# Nanobody variants against a STAS domain-containing protein

The target was a STAS domain-containing protein from Actinomycetes: MNTITTLNGTTATITVRGDIDFDTLPPLRAATDVLPAHVTGLLWDLNHTLFMDIAGLHLLFAPTPPDRPDRRVTVTGLRPQPLRLLRLAAETNPAAFPLDRLLCGSR

The starting nanobody, numbered sequentially along its chain, was: EVQLVESGGGLVQPGGSLTLSCAASGFTFSLYDMAWYRQAPGKKRELVAYIVDGGRASYMKSVKGRFTISRDNAKNSVYLQMNSLRAEDTAVYYCAALPTETGRSYWGQGTLVTVSS

This is the structural model for those sequences.
Amino acid sequence: MNTITTLNGTTATITVRGDIDFDTLPPLRAATDVLPAHVTGLLWDLNHTLFMDIAGLHLLFAPTPPDRPDRRVTVTGLRPQPLRLLRLAAETNPAAFPLDRLLCGSR
Amino acid sequence: EVQLVESGGGLVQPGGSLTLSCAASGFTFSLYDMAWYRQAPGKKRELVAYIVDGGRASYMKSVKGRFTISRDNAKNSVYLQMNSLRAEDTAVYYCAALPTETGRSYWGQGTLVTVSS
Repeated sequence: MNTITTLNGTTATITVRGDIDFDTLPPLRAATDVLPAHVTGLLWDLNHTLFMDIAGLHLLFAPTPPDRPDRRVTVTGLRPQPLRLLRLAAETNPAAFPLDRLLCGSR
Repeated sequence: EVQLVESGGGLVQPGGSLTLSCAASGFTFSLYDMAWYRQAPGKKRELVAYIVDGGRASYMKSVKGRFTISRDNAKNSVYLQMNSLRAEDTAVYYCAALPTETGRSYWGQGTLVTVSS
């Protein structure tokens, strides 16, 4: 698993190559922690992520950090299994997993 | 007709172990991801463990390292090995079948696990 971060204005795109699981989750969180202070939007590009575990839900739906209350998190490139897991989570607990908000920035 | 039948629930002491089983019929088992959910009294149902048709497993944080989900596609069965049980693991546990393509999800009737000293 590796990541590539690109910046465009106030939006950071983190491209994930590989699976989101227990072992890869800490470095993914670290990638968000080092984003510059002016970044208010975070786009996860998961086009190369074939598997996501339940812990990945917390990555995508994590609260805005205290110093960045306006940072919007969205996702693009969802493959079949991560999309199925996200839909399942949203169906059983829509308040904790507002999938429509996560997909809103995807065009 | 689709059926998911859970078994293996019961009363167990803290620190103990149980194995839950779920026997499936009426659908093509290998086309489904399988999951275990639980619902404690007065609480929302939560996803505990999830296993894709290829056997790769995923767990909620509080059970990782203690619970193991597995599946046997030849027997149309999914299992949850629960070790180091705690009082907060007390719940009705539900087996669920989740389509990998279009289709509907299926749910079992549940099996009760009580962890009490």

Every structure and outcome here reflects a computational prediction, not a laboratory measurement.

## CDR2 and the target's loops

Round 1 introduced Arg56→Asn in the binder's CDR2, and the prediction suggested poorer binding. Arg56 had formed salt bridges with target Asp19 and Asp21 and rested against Phe51, whereas the variant could not be placed with confidence. A short, neutral amide probably could not replace a long cation beside these carboxylates. Arg56 was kept.

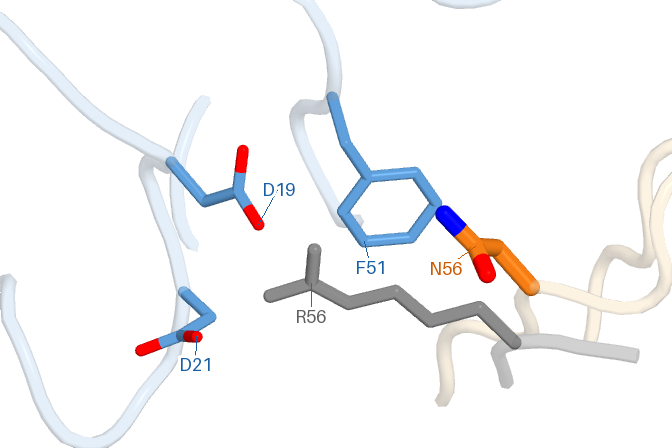
Arg56→Asn, with the old side chain in gray, the new one in orange, and target Asp19, Asp21 and Phe51 in blue. In every panel, a dashed line is a polar contact in that particular model; a bond that most other predictions lack is treated as absent in the text.

In round 2, the computed verdict on Val52→Thr, also in CDR2, was improved binding. Valine had touched target Gln81, and threonine reached Phe51 as well. Elsewhere, binder Tyr37 and Ser105 gained hydrogen bonds to target Thr92 and Glu91, respectively, and binder Asp33 settled against target Arg84, although binder Arg56 lost its packing with target Asp19. Threonine adds a hydroxyl at nearly the same size, which may suit the neighboring glutamine. This variant became the running best.

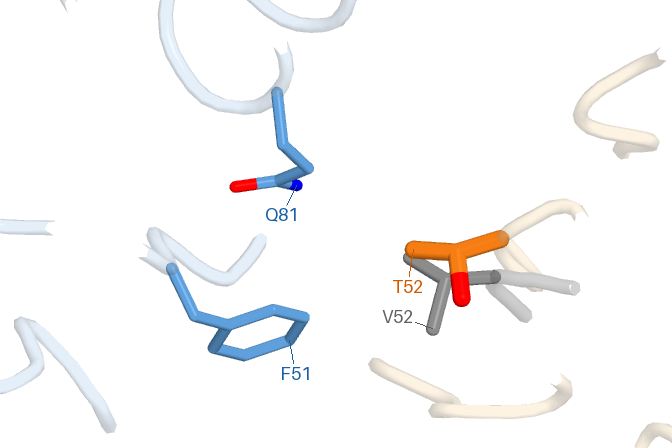
Val52→Thr beside target Phe51 and Gln81.

Predicted binding after round 3's CDR2 mutation, Ser58→Leu, was far weaker. Serine had lain against target Asp53, and leucine left the complex without a reliable arrangement. A bulky hydrocarbon probably fitted poorly so near a carboxylate.

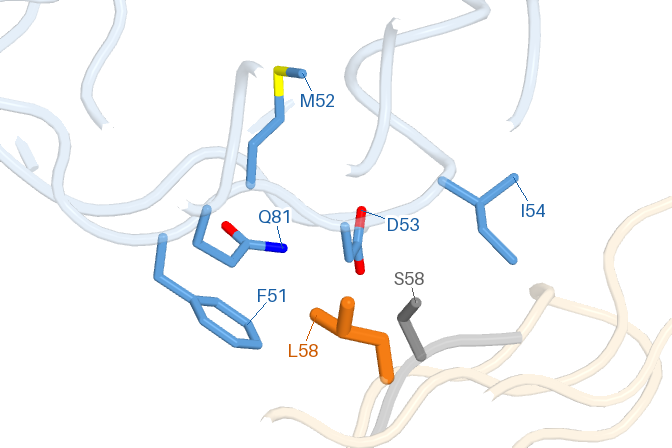
Ser58→Leu with target Phe51, Met52, Asp53, Ile54 and Gln81.

Round 4 assessed Thr52→Leu, whose modelled binding was weaker than that of the running best. Leucine still met target Phe51 and Gln81, but binder Tyr37 lost its hydrogen bond to target Thr92, and binder Asp33 and Tyr50 lost packing against target Arg84 and Leu85, respectively. Binder Lys61 also approached the like-charged target Arg29. The larger side chain may have shifted the whole interface.

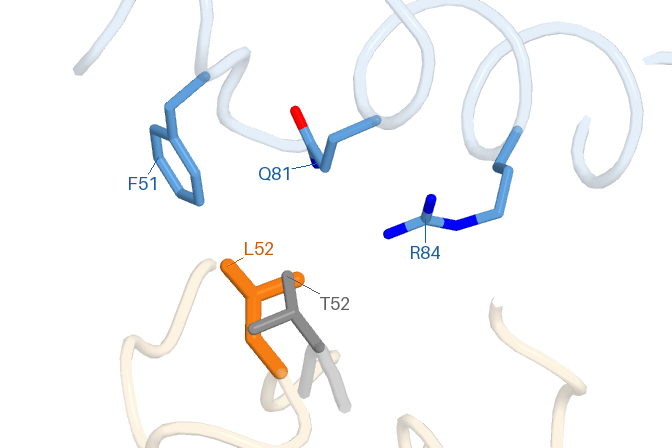
Thr52→Leu near target Phe51, Gln81 and Arg84.

## CDR1 and CDR2 beside target Gln81 and Arg84

The binder with Asp33→Thr, the CDR1 mutation of round 5, was expected to bind far less avidly than the running best. Aspartate had made a salt bridge with target Arg84, and no dependable binding geometry emerged with threonine. Loss of the negative charge was the likely cause.

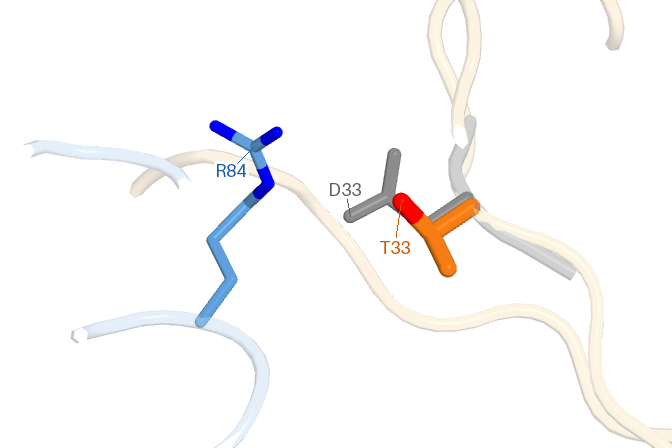
Asp33→Thr, laid onto the earlier design's pose, with target Arg84.

In round 6, modelling Asp33→Gln suggested much poorer binding. The variant's placement was again uncertain. Glutamine can form hydrogen bonds but cannot balance the charge of target Arg84, so both replacements implied that polarity alone was insufficient. Asp33 stayed.

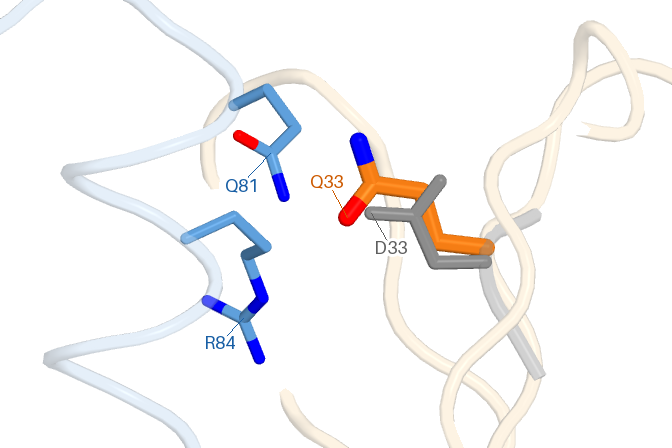
Asp33→Gln beside target Gln81 and Arg84.

The predicted verdict on Thr52→His in round 7 was reduced binding. Histidine preserved the contacts with target Phe51 and Gln81, and binder Ser58 gained one with target Ile54, so the contacts did not explain the decline. Together with leucine, the result suggested a preference for a compact side chain.

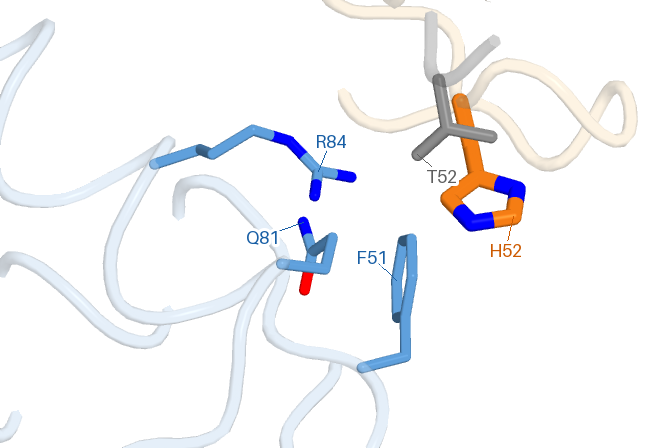
Thr52→His with target Phe51, Gln81 and Arg84.

## CDR3 and CDR2 along the target's helices

In round 8, computed binding after Pro99→Ser in CDR3 was far stronger. Both residues only grazed target Arg84, while binder Asp33 and Leu47 lost packing against target Arg84 and Leu88, respectively. These contacts did not account for the gain, though releasing proline's backbone constraint may have let the loop sit more favorably. Ser99 joined Thr52 in the running best.

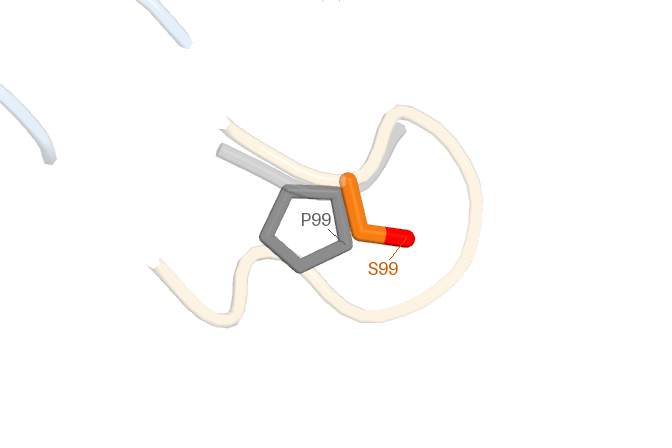
Pro99→Ser, with no target residue close enough to be drawn.

Round 9 examined the neighboring Thr100→Arg, whose predicted binding was weaker than that of the running best. Both side chains lay against target Arg84. Added bulk, here carrying a positive charge toward another arginine, was a plausible cost.

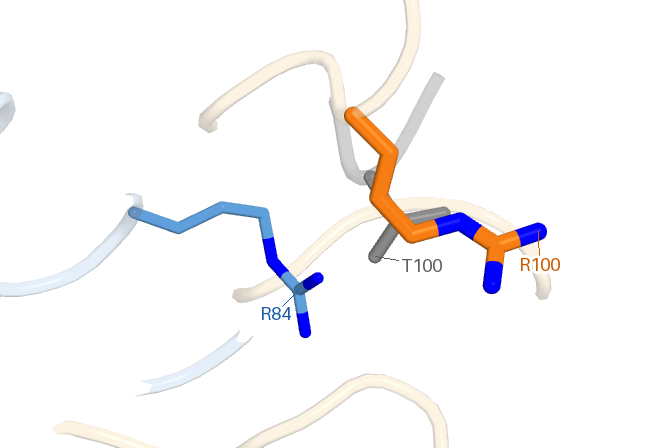
Thr100→Arg beside target Arg84.

With Tyr50→Phe in CDR2, the binder of round 10 was expected to bind less avidly. Tyrosine had contacted target Ile54 and Leu85 and hydrogen-bonded to Gln81. Phenylalanine met target Leu85 and Leu88 but lost both the Ile54 contact and the hydrogen bond. The hydroxyl probably helped anchor the ring on this largely hydrophobic patch.

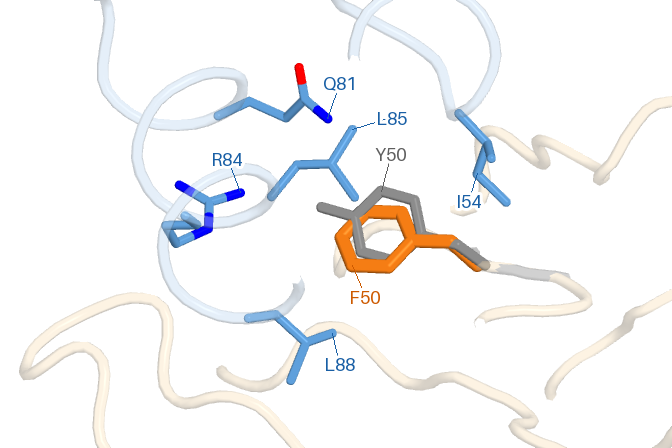
Tyr50→Phe among target Ile54, Gln81, Arg84, Leu85 and Leu88.

Evaluating Ser58→Lys in round 11 suggested far poorer binding in the model. Serine had adjoined target Asp53, which might seem a natural partner for lysine, yet the variant found no convincing orientation. As with leucine, size appeared to be the obstacle.

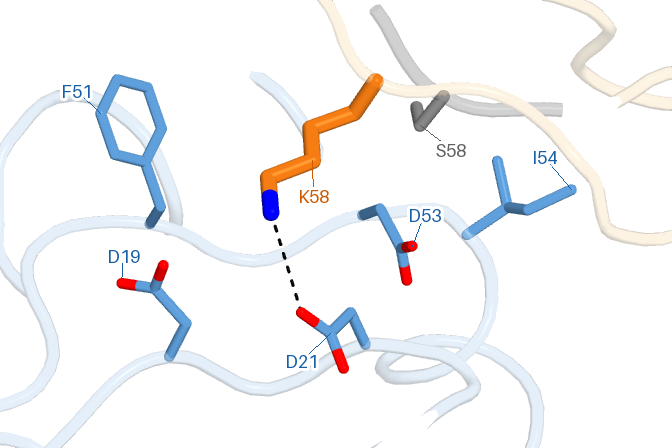
Ser58→Lys with target Asp19, Asp21, Phe51, Asp53 and Ile54.

In round 12, the computed verdict on Thr100→Trp was greatly reduced binding. Tryptophan touched target Arg84 just as threonine had, leaving no lost contact to blame. Its large indole may have been hard to accommodate in CDR3.

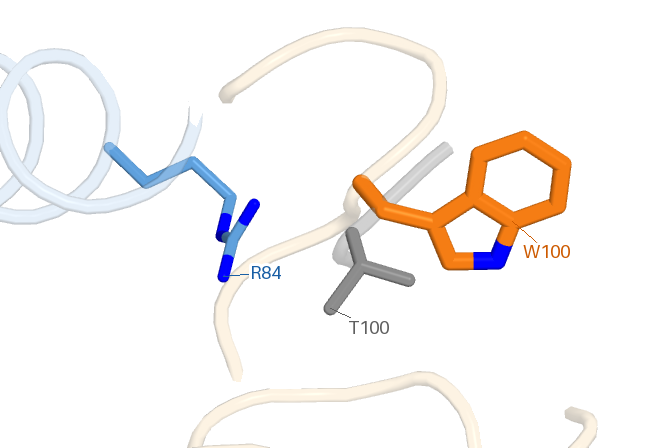
Thr100→Trp near target Arg84.

Modelled binding after Ser58→Met in round 13 was much weaker. Where serine had met only target Asp53, methionine also reached Phe51, Ile54 and Leu85, while binder Tyr50 lost its contact with target Ile54. The longer chain probably gained its contacts by intruding on existing packing.

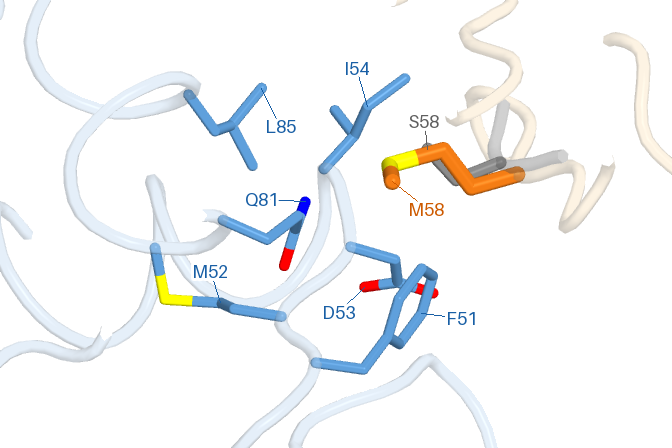
Ser58→Met among target Phe51, Met52, Asp53, Ile54, Gln81 and Leu85.

## CDR2 and CDR3 around the target's charged residues

Round 14 assessed Arg56→Phe, whose predicted binding was far weaker than that of the running best. Arginine had bridged to target Asp19 and Asp21 while leaning on Phe51, and the variant had no trustworthy placement. An aromatic ring could in principle pack there but cannot pair with acids. Like asparagine, it pointed to a need for positive charge.

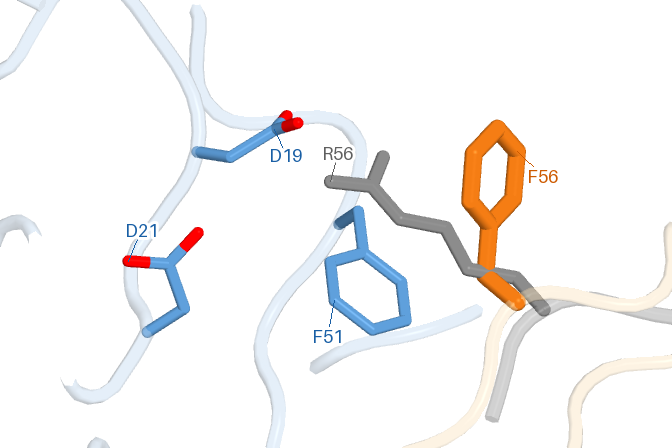
Arg56→Phe beside target Asp19, Asp21 and Phe51.

In round 15, the binder with Tyr59→Val in CDR2 was expected to bind more avidly than the running best. Either residue merely brushed target Ile54, and binder Arg56 gave up its salt bridge to target Asp21. The contacts left the improvement unexplained. Val59 was carried forward with Thr52 and Ser99.

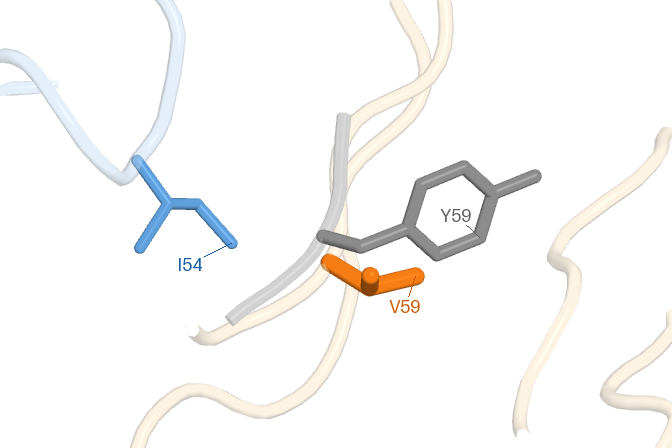
Tyr59→Val near target Ile54.

The prediction for Thr100→Tyr in round 16 suggested poorer binding. Contact with target Arg84 persisted, as it had with arginine and tryptophan. All these replacements were larger than threonine, making size the likeliest common factor.

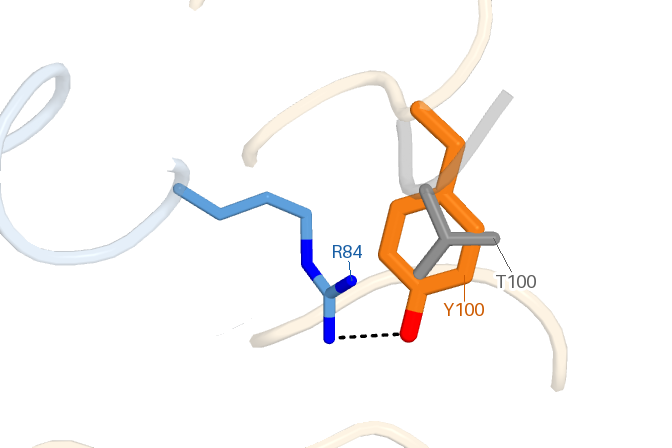
Thr100→Tyr with target Arg84.

The modelled verdict on Ser105→Thr in CDR3, in round 17, was essentially unchanged binding. Threonine retained the hydrogen bond to target Glu91 and also packed against it. Its extra methyl group apparently added little, and the running best kept Ser105.

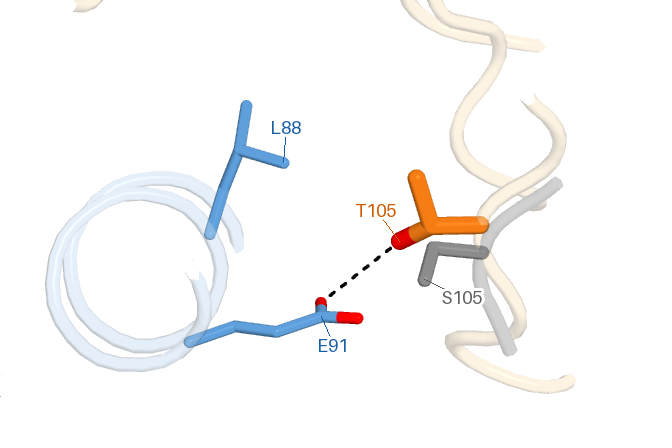
Ser105→Thr beside target Leu88 and Glu91.

In round 18, predicted binding after Ser58→Arg was far weaker. Serine had nestled against target Asp53 and Ile54 and hydrogen-bonded to the Ile54 backbone, whereas the arginine variant could not be positioned reliably. Such a close approach to the main chain probably left no room for a long residue, whatever its charge.

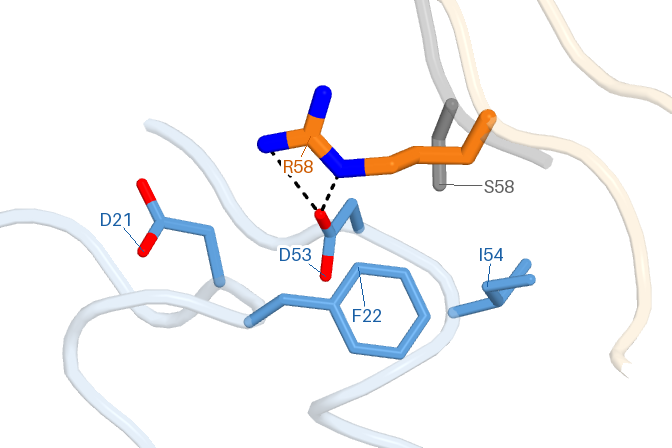
Ser58→Arg with target Asp21, Phe22, Asp53 and Ile54.

## The interface as a whole

The best design overall combined Val52→Thr, Tyr59→Val and Pro99→Ser. Its interface was confidently modelled, and its predicted binding was far stronger than that of the starting nanobody.

Its sequence was: EVQLVESGGGLVQPGGSLTLSCAASGFTFSLYDMAWYRQAPGKKRELVAYITDGGRASVMKSVKGRFTISRDNAKNSVYLQMNSLRAEDTAVYYCAALSTETGRSYWGQGTLVTVSS

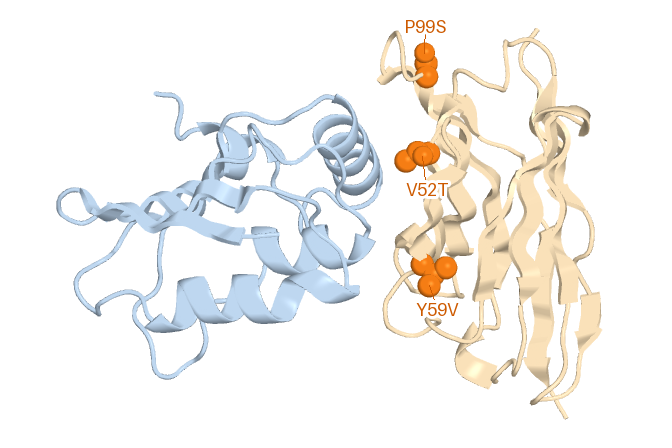
The final complex, with the target in pale blue, the binder in pale orange and the side chains that differ from the start as orange spheres.

The predictions favored complementary charges around a hydrophobic patch. Binder Asp33 supplied an acid for target Arg84, and binder Arg56 a long cation for target Asp19. Binder Tyr50 covered target Ile54, Leu85 and Leu88 while hydrogen-bonding to Gln81. Binder Tyr37, Leu47, Lys64, Leu98 and Trp107 added packing, although their preferences were not tested.

Elsewhere on the binder, the predictions favored small hydroxyl-bearing residues: serine at 58, threonine at 52 and 100, and either at 105, facing target Glu91. They also preferred serine to proline at 99 and valine to tyrosine at 59, despite little direct contact. They argued against neutralizing 33 or 56, removing the hydroxyl at 50, and adding bulk at 52, 100 or, above all, 58.